# Redesigning a minibinder for a Pseudomonas mendocina N-acetyltransferase

The target is an N-acetyltransferase from Pseudomonas mendocina.

Target sequence: MLIRPATVHDTDAILELWLQASLKAHDFIDEAFWREQLEAMRNLYLPSAEVHVCELDHEVKGFYARVGERLAALFVSPEAQGCGYGGQLLEHAKARCTPLSLTVYQRNQTSVAFYRRRGFVVIARQLDEATGQPEYLMRYDGYPPPETQTPT

Starting binder: MELTEEDRRLEAEVIREMEELRELASRGLRDEEDRRRFDRVRERIEEIFRRRGFRLVIHILNNLLRRFRPEDLRRNVSADAVFARIFRQQ

Structure prediction before any mutation:
């Protein structure tokens, strides 16, 4: 498994991964909500972010996107979840930028636990106006997590 | 898409403001008044995006992508004003 900077040749794989992972993780949100973002993702957001992919056997298995100190996206393909790729991508992002912040839906307790185990703490609560879902704002300041874990 | 009459008015305003930014840039920002005008127009667009719901922002951005080159949009719209609203964690 290799973590490397994304190139323009990765864009289709990143968008497909993002779309499929979002549809699976957020089945309570209409599919059109995700699909209508694809052109903005392709043409505005990915070109303006620092994007890294994790690759295995010439296949993109996950990616993260960072804008300033914000980890704007961290996604792993549904078929590759539970294999440690998310943790490796996150550690790569933490090594390149500290502090690092993100938002995550409160109902997504799996992701909340994932970030907590890796040193992120909740610093605010807010509402995602687009979906009506409560969110946490979480931040990593470079301190070790309360307990060392290597979950899969 | 359930656009209200106000949503359509705001979309039209953003399109007009983007056209003004393009016109100002094409003429050059030769004096301080042109530069201040350019900055005010850009800030107005960003404020509209900052204060509006995600679905309206996405609808407007997709409409802008049909009218303007992506590189012009990236130059004239703050990444922070827009990216924080679009990207989501898995």
């Amino acid at each position: 498994m290799l973590i490397r900077p994304a190139t323009v040749h990765d864009t289709d794989a990143i968008l497909e991964l993002w779309l499929q992972a979002s549809l699976k993780a957020h089945d309570f949100i209409d599919e059109a909500f995700w699909r209508e973002q694809l052109e903005a993702m392709r043409n505005l957001y990915l070109p303006s972010a620092e994007v890294h992919v994790c690759e295995l056997d010439h296949e993109v298995k996950g990616f993260y996107a960072r804008v300033g100190e914000r980890l704007a996206a961290l996604f792993v393909s549904p078929e590759a979840q539970g294999c440690g790729y998310g943790g490796q991508l996150l550690e790569h992002a933490k090594a390149r930028c500290t502090p690092l912040s993100l938002t995550v839906y409160q109902r997504n307790q799996t992701s909340v636990a994932f970030y907590r185990r890796r040193g992120f703490v909740v610093i605010a609560r807010q509402l995602d106006e687009a979906t009506g879902q409560p969110e946490y704002l979480m931040r990593y300041d470079g301190y070790p997590p309360p307990e060392t874990q290597t979950p899969t | 898409m359930e656009l209200t009459e106000e949503d359509r008015r705001l979309e039209a305003e953003v399109i007009r403001e983007m056209e003004e930014l393009r016109e100002l840039a094409s003429r050059g920002l030769r004096d301080e008044e042109d530069r201040r005008r350019f900055d005010r127009v850009r800030e107005r667009i960003e404020e509209i995006f900052r204060r509006r719901g995600f679905r309206l922002v996405i609808h407007i951005l997709n409409n802008l992508l049909r009218r303007f080159r992506p590189e012009d949009l990236r130059r004239n719209v703050s990444a922070d004003a827009v990216f924080a609203r679009i990207f989501r964690q898995q």

All structures and binding outcomes here are computational estimates, and none has been measured.

## 1. L65K and R74Q

Binder L65, in helix 3, rests against target E39, N43 and L44. Binder R74, in helix 4, hydrogen-bonds to the target's N43 backbone and contacts L44 and P47.

Computed binding goes down sharply, so the starting design remains the parent sequence. The variant cannot be placed reliably on the target. Putting a charge beside target L44 and shortening the arginine could both hurt, but their effects cannot be separated.

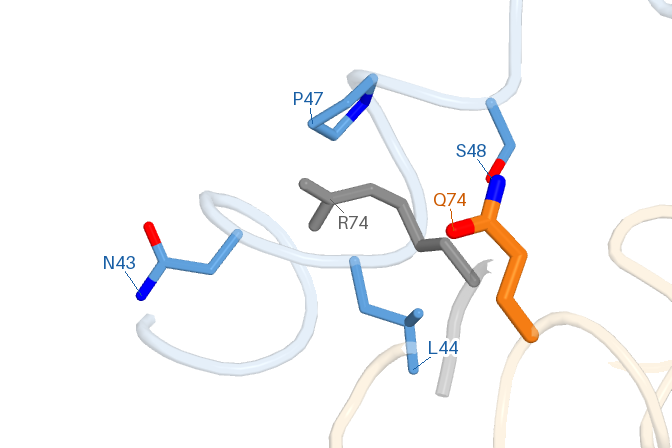
R74Q near target N43, L44, P47 and S48, with the old side chain in gray, the new one in orange and target residues in blue. Here and below, any dashes link polar atoms that lie close in one sampled model; the description keeps to bonds found in a majority of the models.

## 2. A79M

Binder A79 sits in a loop and has no consistent contact with the target.

The variant is expected to be a weaker binder and is dropped. Its docking is uncertain, so the contacts offer no explanation. Methionine may simply fit this loop poorly.

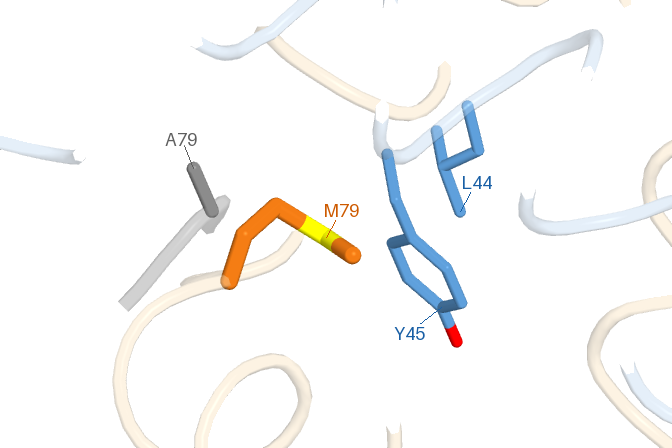
A79M with target L44 and Y45.

## 3. F54V, R55P and N62L

All three sit in binder helix 3. F54 contacts target F33, Q37 and A130. R55 lies against target F33 and forms a salt bridge with E36, whose backbone accepts a hydrogen bond from binder N62.

Computed binding goes down steeply, and the parent sequence stays. No dependable complex emerges. Valine covers less surface, proline can disrupt a helix, and leucine's side chain cannot hydrogen-bond, so any of them could contribute.

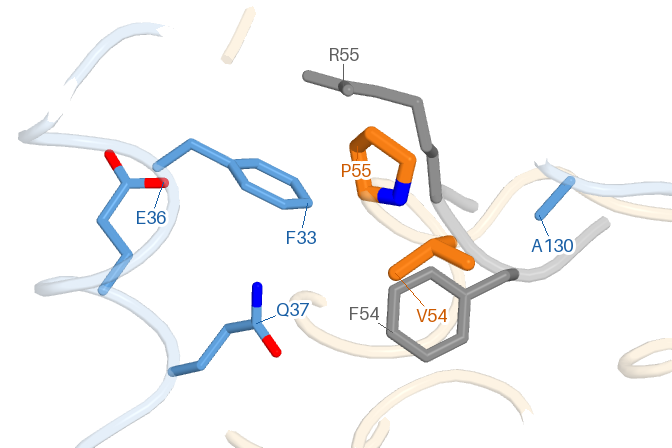
F54V and R55P with target F33, E36, Q37 and A130.

## 4. V77L

V77 is a binder loop residue that makes no regular contact with the target.

This design is expected to be a stronger binder and becomes the parent sequence. L77 also stays off the target, and binder Q90 loses its contact with target A21, so the contacts do not explain the gain. Leucine might support the loop's shape better.

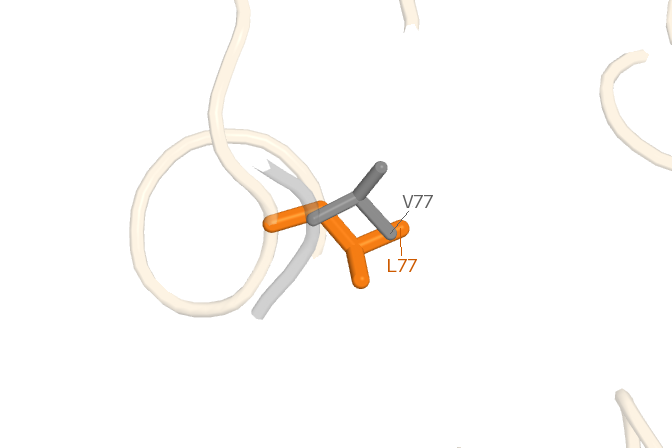
V77L, with no target residue close enough to be drawn.

## 5. A79F and I86M

In the binder, loop residue A79 now just grazes target S48. I86, in helix 5, only brushes target W18, Q37 and M41.

Computed binding goes up, and both changes join V77L in the parent sequence. F79 reaches target L44, while M86 settles against target A40 and M41. Binder A84 gains target R70, and binder F87 trades target A65 for W18.

Fuller coverage of this hydrophobic surface is a plausible reason, though neither change can take the credit alone. Since A79M fared worse, bulk at 79 is apparently not enough.

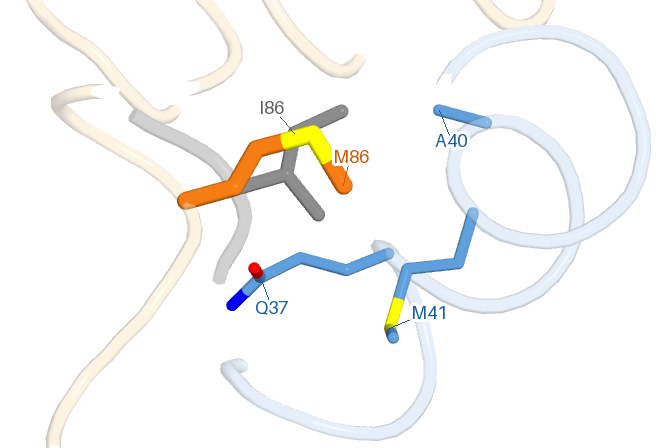
I86M with target Q37, A40 and M41.

## 6. F87Y

Binder F87, in helix 5, nestles among target W18, M41, Y45, A72 and A73.

Computed binding is about the same, and the parent sequence keeps F87. Tyrosine gives up those contacts and only skims target T103. Its hydroxyl may favor a different placement, but the contacts do not explain why this costs so little.

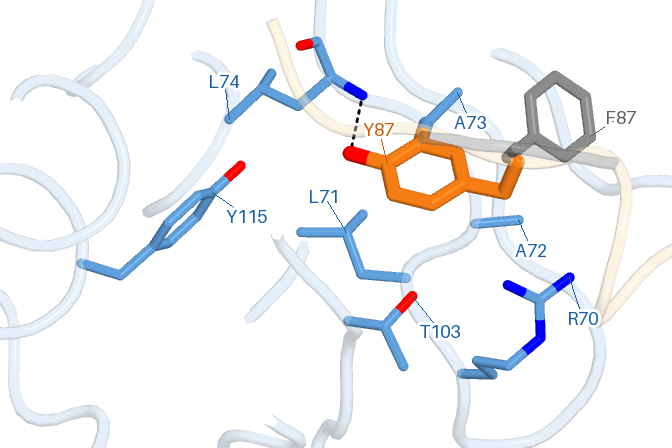
F87Y with target R70, L71, A72, A73, L74, T103 and Y115.

## 7. R55M

In this parent sequence, binder R55 forms salt bridges from helix 3 to target D30 and E36, and leans against F33.

The variant is expected to be a much weaker binder and is set aside. M55 keeps only target F33. Farther away, binder F83 loses target S48, and binder Q89 no longer presses against target Y115. Methionine preserves arginine's greasy stem but lacks its charge, which probably suits this acidic neighborhood even without a fixed salt bridge.

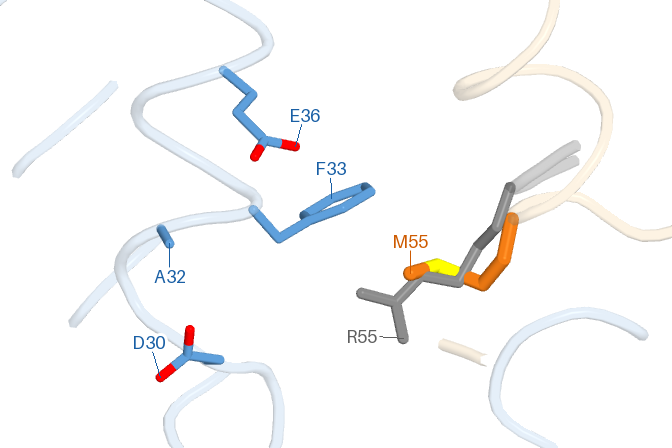
R55M with target D30, A32, F33 and E36.

## 8. F83L

The ring of binder F83, in helix 5, covers target L44, Y45 and S48.

Computed binding goes down, so F83 stays. Leucine holds only target Y45. Binder M86 picks up that tyrosine too, while binder Q89 loses its close fit against target Y115. With no other change to compensate, the smaller side chain probably leaves this patch less well covered.

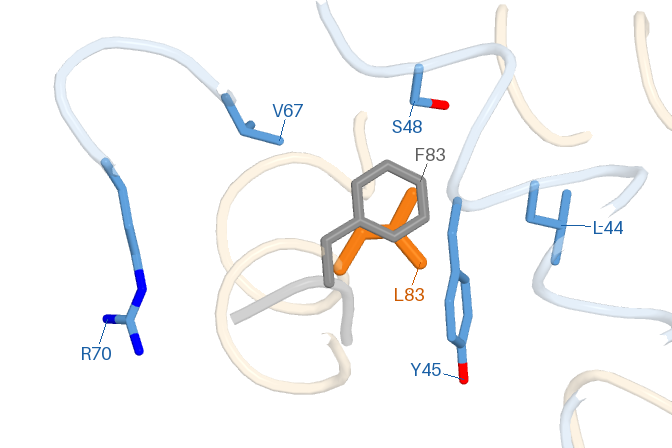
F83L with target L44, Y45, S48, V67 and R70.

## 9. R55M and F87M

Binder R55 pairs with target D30 and E36 and touches F33. Binder F87 occupies the site lined by target W18, M41, Y45, A72 and A73.

A much weaker binder is expected, and neither change is kept. M55 again retains only target F33, while M87 contacts target W18, M41, A73 and F75. Binder F79 and V82 gain target Y45, but binder F54 loses target Q37 and A130, and binder N62 loses its hydrogen bond.

R55M caused a large drop alone, so it could account for this result, which says little about F87M.

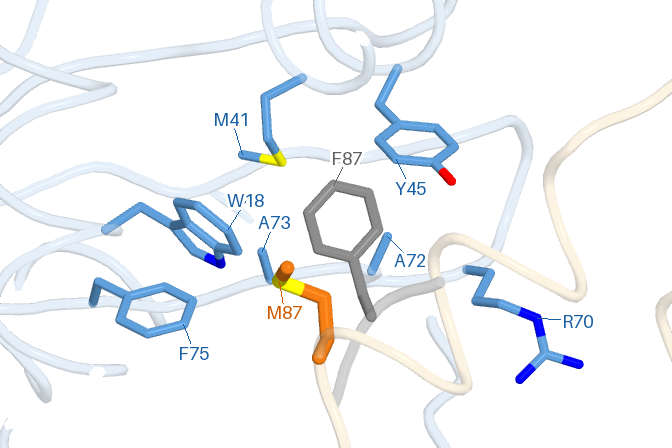
F87M with target W18, M41, Y45, R70, A72, A73 and F75.

## 10. I58Y, P70N and F83E

These changes span binder helices 3, 4 and 5. I58 meets target E36 and Q37, P70 touches target N43, and F83 covers target L44, Y45 and S48.

Computed binding goes down a long way, leaving the parent sequence unchanged. The model finds no convincing arrangement for the complex. Glutamate would be costly to bury against target L44 and Y45, although crowding at 58 or losing the rigid proline could also matter.

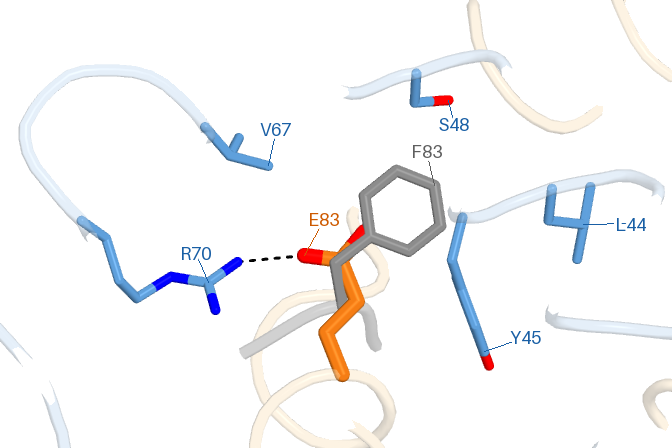
F83E with target L44, Y45, S48, V67 and R70.

## 11. F54D

From binder helix 3, F54 contacts target F33, Q37 and A130, and its backbone hydrogen-bonds to target E129.

This variant is expected to be a weaker binder and is not carried forward. Aspartate makes only a glancing contact with target A130. Other contacts shift: binder I58 gains target F33 and binder L61 and M86 gain Y45, while binder M86 loses target M41 and binder F87 loses W18.

The likely cost is replacing a broad hydrophobic ring with a short acid near target D128 and E129.

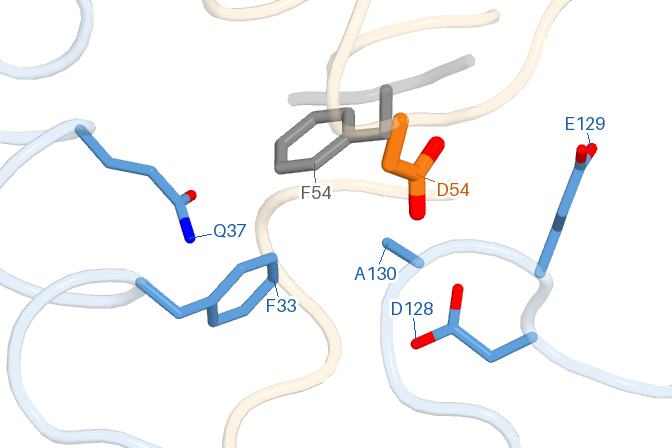
F54D with target F33, Q37, D128, E129 and A130.

## 12. R74N

Binder R74 reaches from helix 4 across target L44 and P47 and hydrogen-bonds to the N43 backbone.

Computed binding goes down, and arginine is retained. N74 hydrogen-bonds to the backbones of target N43 and L44 and still touches L44, but misses P47. Binder R85 gains a salt bridge with target D128, while binder F83 loses target S48.

Added polar contacts apparently do not replace arginine's reach. The shorter glutamine in step 1 fits that reading, though it came with another change.

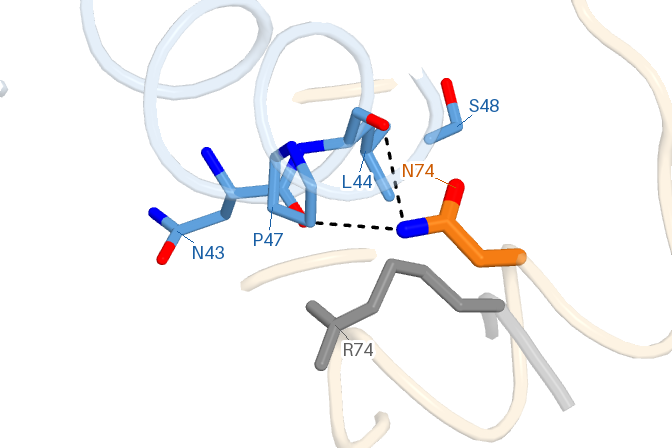
R74N with target N43, L44, P47 and S48.

## 13. H59Y, F83V and F87M

Binder H59, in helix 3, has no lasting target contact. In binder helix 5, F83 covers target L44, Y45 and S48, and F87 sits among target W18, M41, Y45, A72 and A73.

The combination is expected to be a stronger binder, and all three changes enter the parent sequence. Y59 stays off the target, while V83 contacts target Y45 and V67. M87 fits against target M41, Y45, A65 and A73, and its backbone hydrogen-bonds to W18. Binder L61, V82 and M86 all gain target Y45, although M86 loses target M41, binder F54 loses Q37 and binder R55 leaves F33.

Replacing both rings may let helix 5 settle more closely around target Y45. That could explain why a smaller residue at 83 is tolerated here but not in step 8, though no change is isolated.

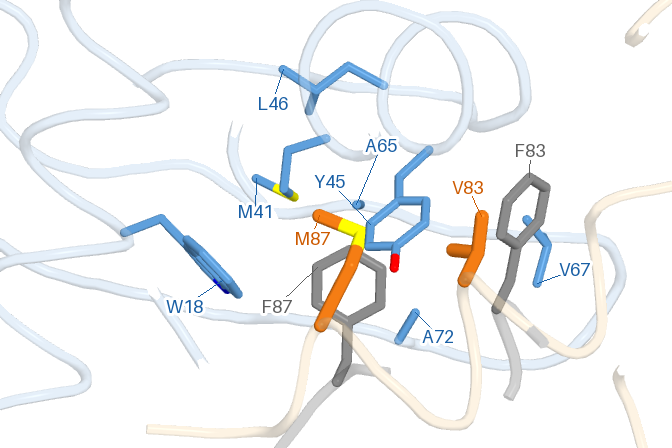
F87M and F83V with target W18, M41, Y45, L46, A65, V67 and A72.

## 14. R52Q, D80E and M86I

Binder loop residue R52 lightly touches target E129. In binder helix 5, D80 lies against target V67 and M86 against target Y45.

Computed binding goes down markedly, and the changes are discarded. Q52 and E80 keep their predecessors' contacts, and I86 touches target Q37 as well as Y45. However, binder L61 loses target Y45 and binder L65 loses A40.

Branched isoleucine might disturb the neighboring fit, or the lost charge near target E129 might matter. These modest contact shifts do not settle it.

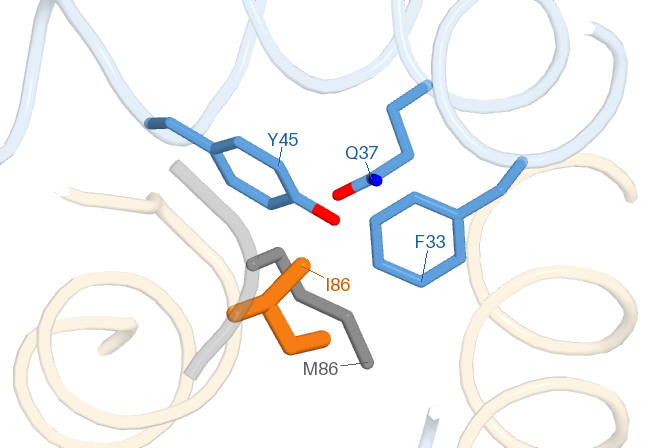
M86I with target F33, Q37 and Y45.

## 15. E17K, R55M and M86I

Binder E17, in helix 1, has no persistent target contact, and in this parent sequence neither does binder R55. Binder M86 rests on target Y45.

The result is expected to be a far weaker binder, so the parent sequence stands. K17 stays off the target and M55 touches target F33. I86 contacts target W18, M41 and Y45 and takes over the backbone hydrogen bond to W18 from binder M87. Binder R85 loses its salt bridge to target E129, and binder N62 switches its hydrogen bond from the target's E36 backbone to Q37.

Both R55M and M86I appeared in earlier large drops, so either could contribute. Lost salt bridges at 55 cannot be the explanation here, since the parent had none that were stable.

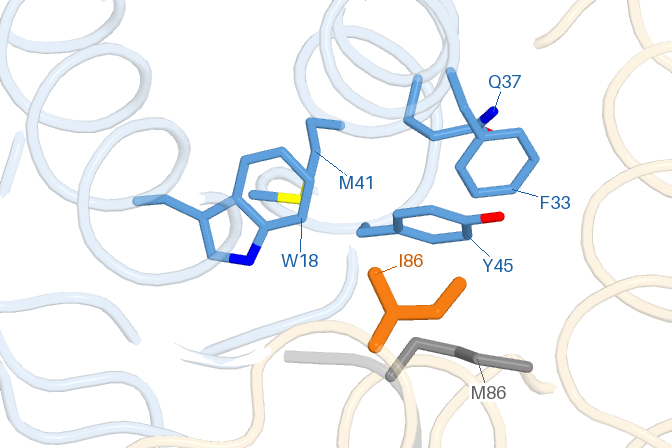
M86I with target W18, F33, Q37, M41 and Y45.

## What the predictions favor for this target

The best design comes from step 13 and carries H59Y, V77L, A79F, F83V, I86M and F87M. It is expected to be a much stronger binder than the start, and its interface is modelled with confidence.

Final binder: MELTEEDRRLEAEVIREMEELRELASRGLRDEEDRRRFDRVRERIEEIFRRRGFRLVIYILNNLLRRFRPEDLRRNLSFDAVVARMMRQQ

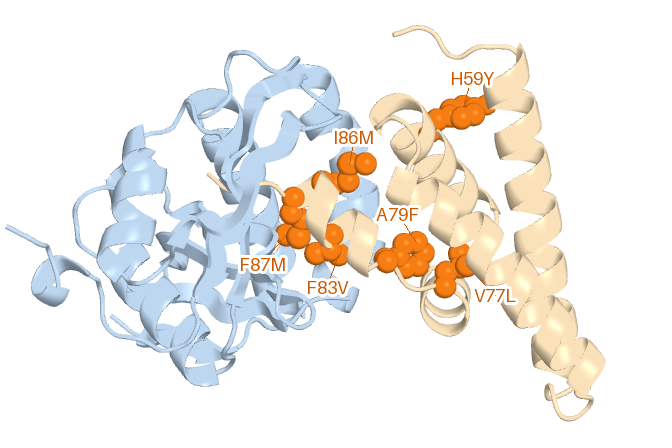
The whole final complex, with the target in pale blue, the binder in pale orange and side chains that differ from the start as orange spheres.

The predictions favor hydrophobic coverage of target L44 and Y45. Binder L61, L65, L73 and F79 surround the leucine, while binder L61, V82, V83, M86 and M87 gather around the tyrosine. Positions 83 and 87 seem best chosen together, and flexible methionine appears preferable to isoleucine at 86, though both lessons rest on combined changes. Binder L77 helps without touching the target.

Around this core, the models favor a large hydrophobic residue at binder 54 against target F33, arginine at 55 near target D30 and E36, and a long arginine at 74 spanning target N43 and P47. Binder R85 and R88 pair with target E129, D128 and E135, while binder Q89 and Q90 hydrogen-bond to the target's L71–V76 backbone. These last four binder positions were never varied, so their importance is inferred from contacts alone.

The predictions argue against an acid at binder 54, methionine at 55 or 79, shortening 74, and leucine alone at 83. Less certainly, they discourage proline within helix 3 and charges at binder 65 or 83, which face the target's hydrophobic patch.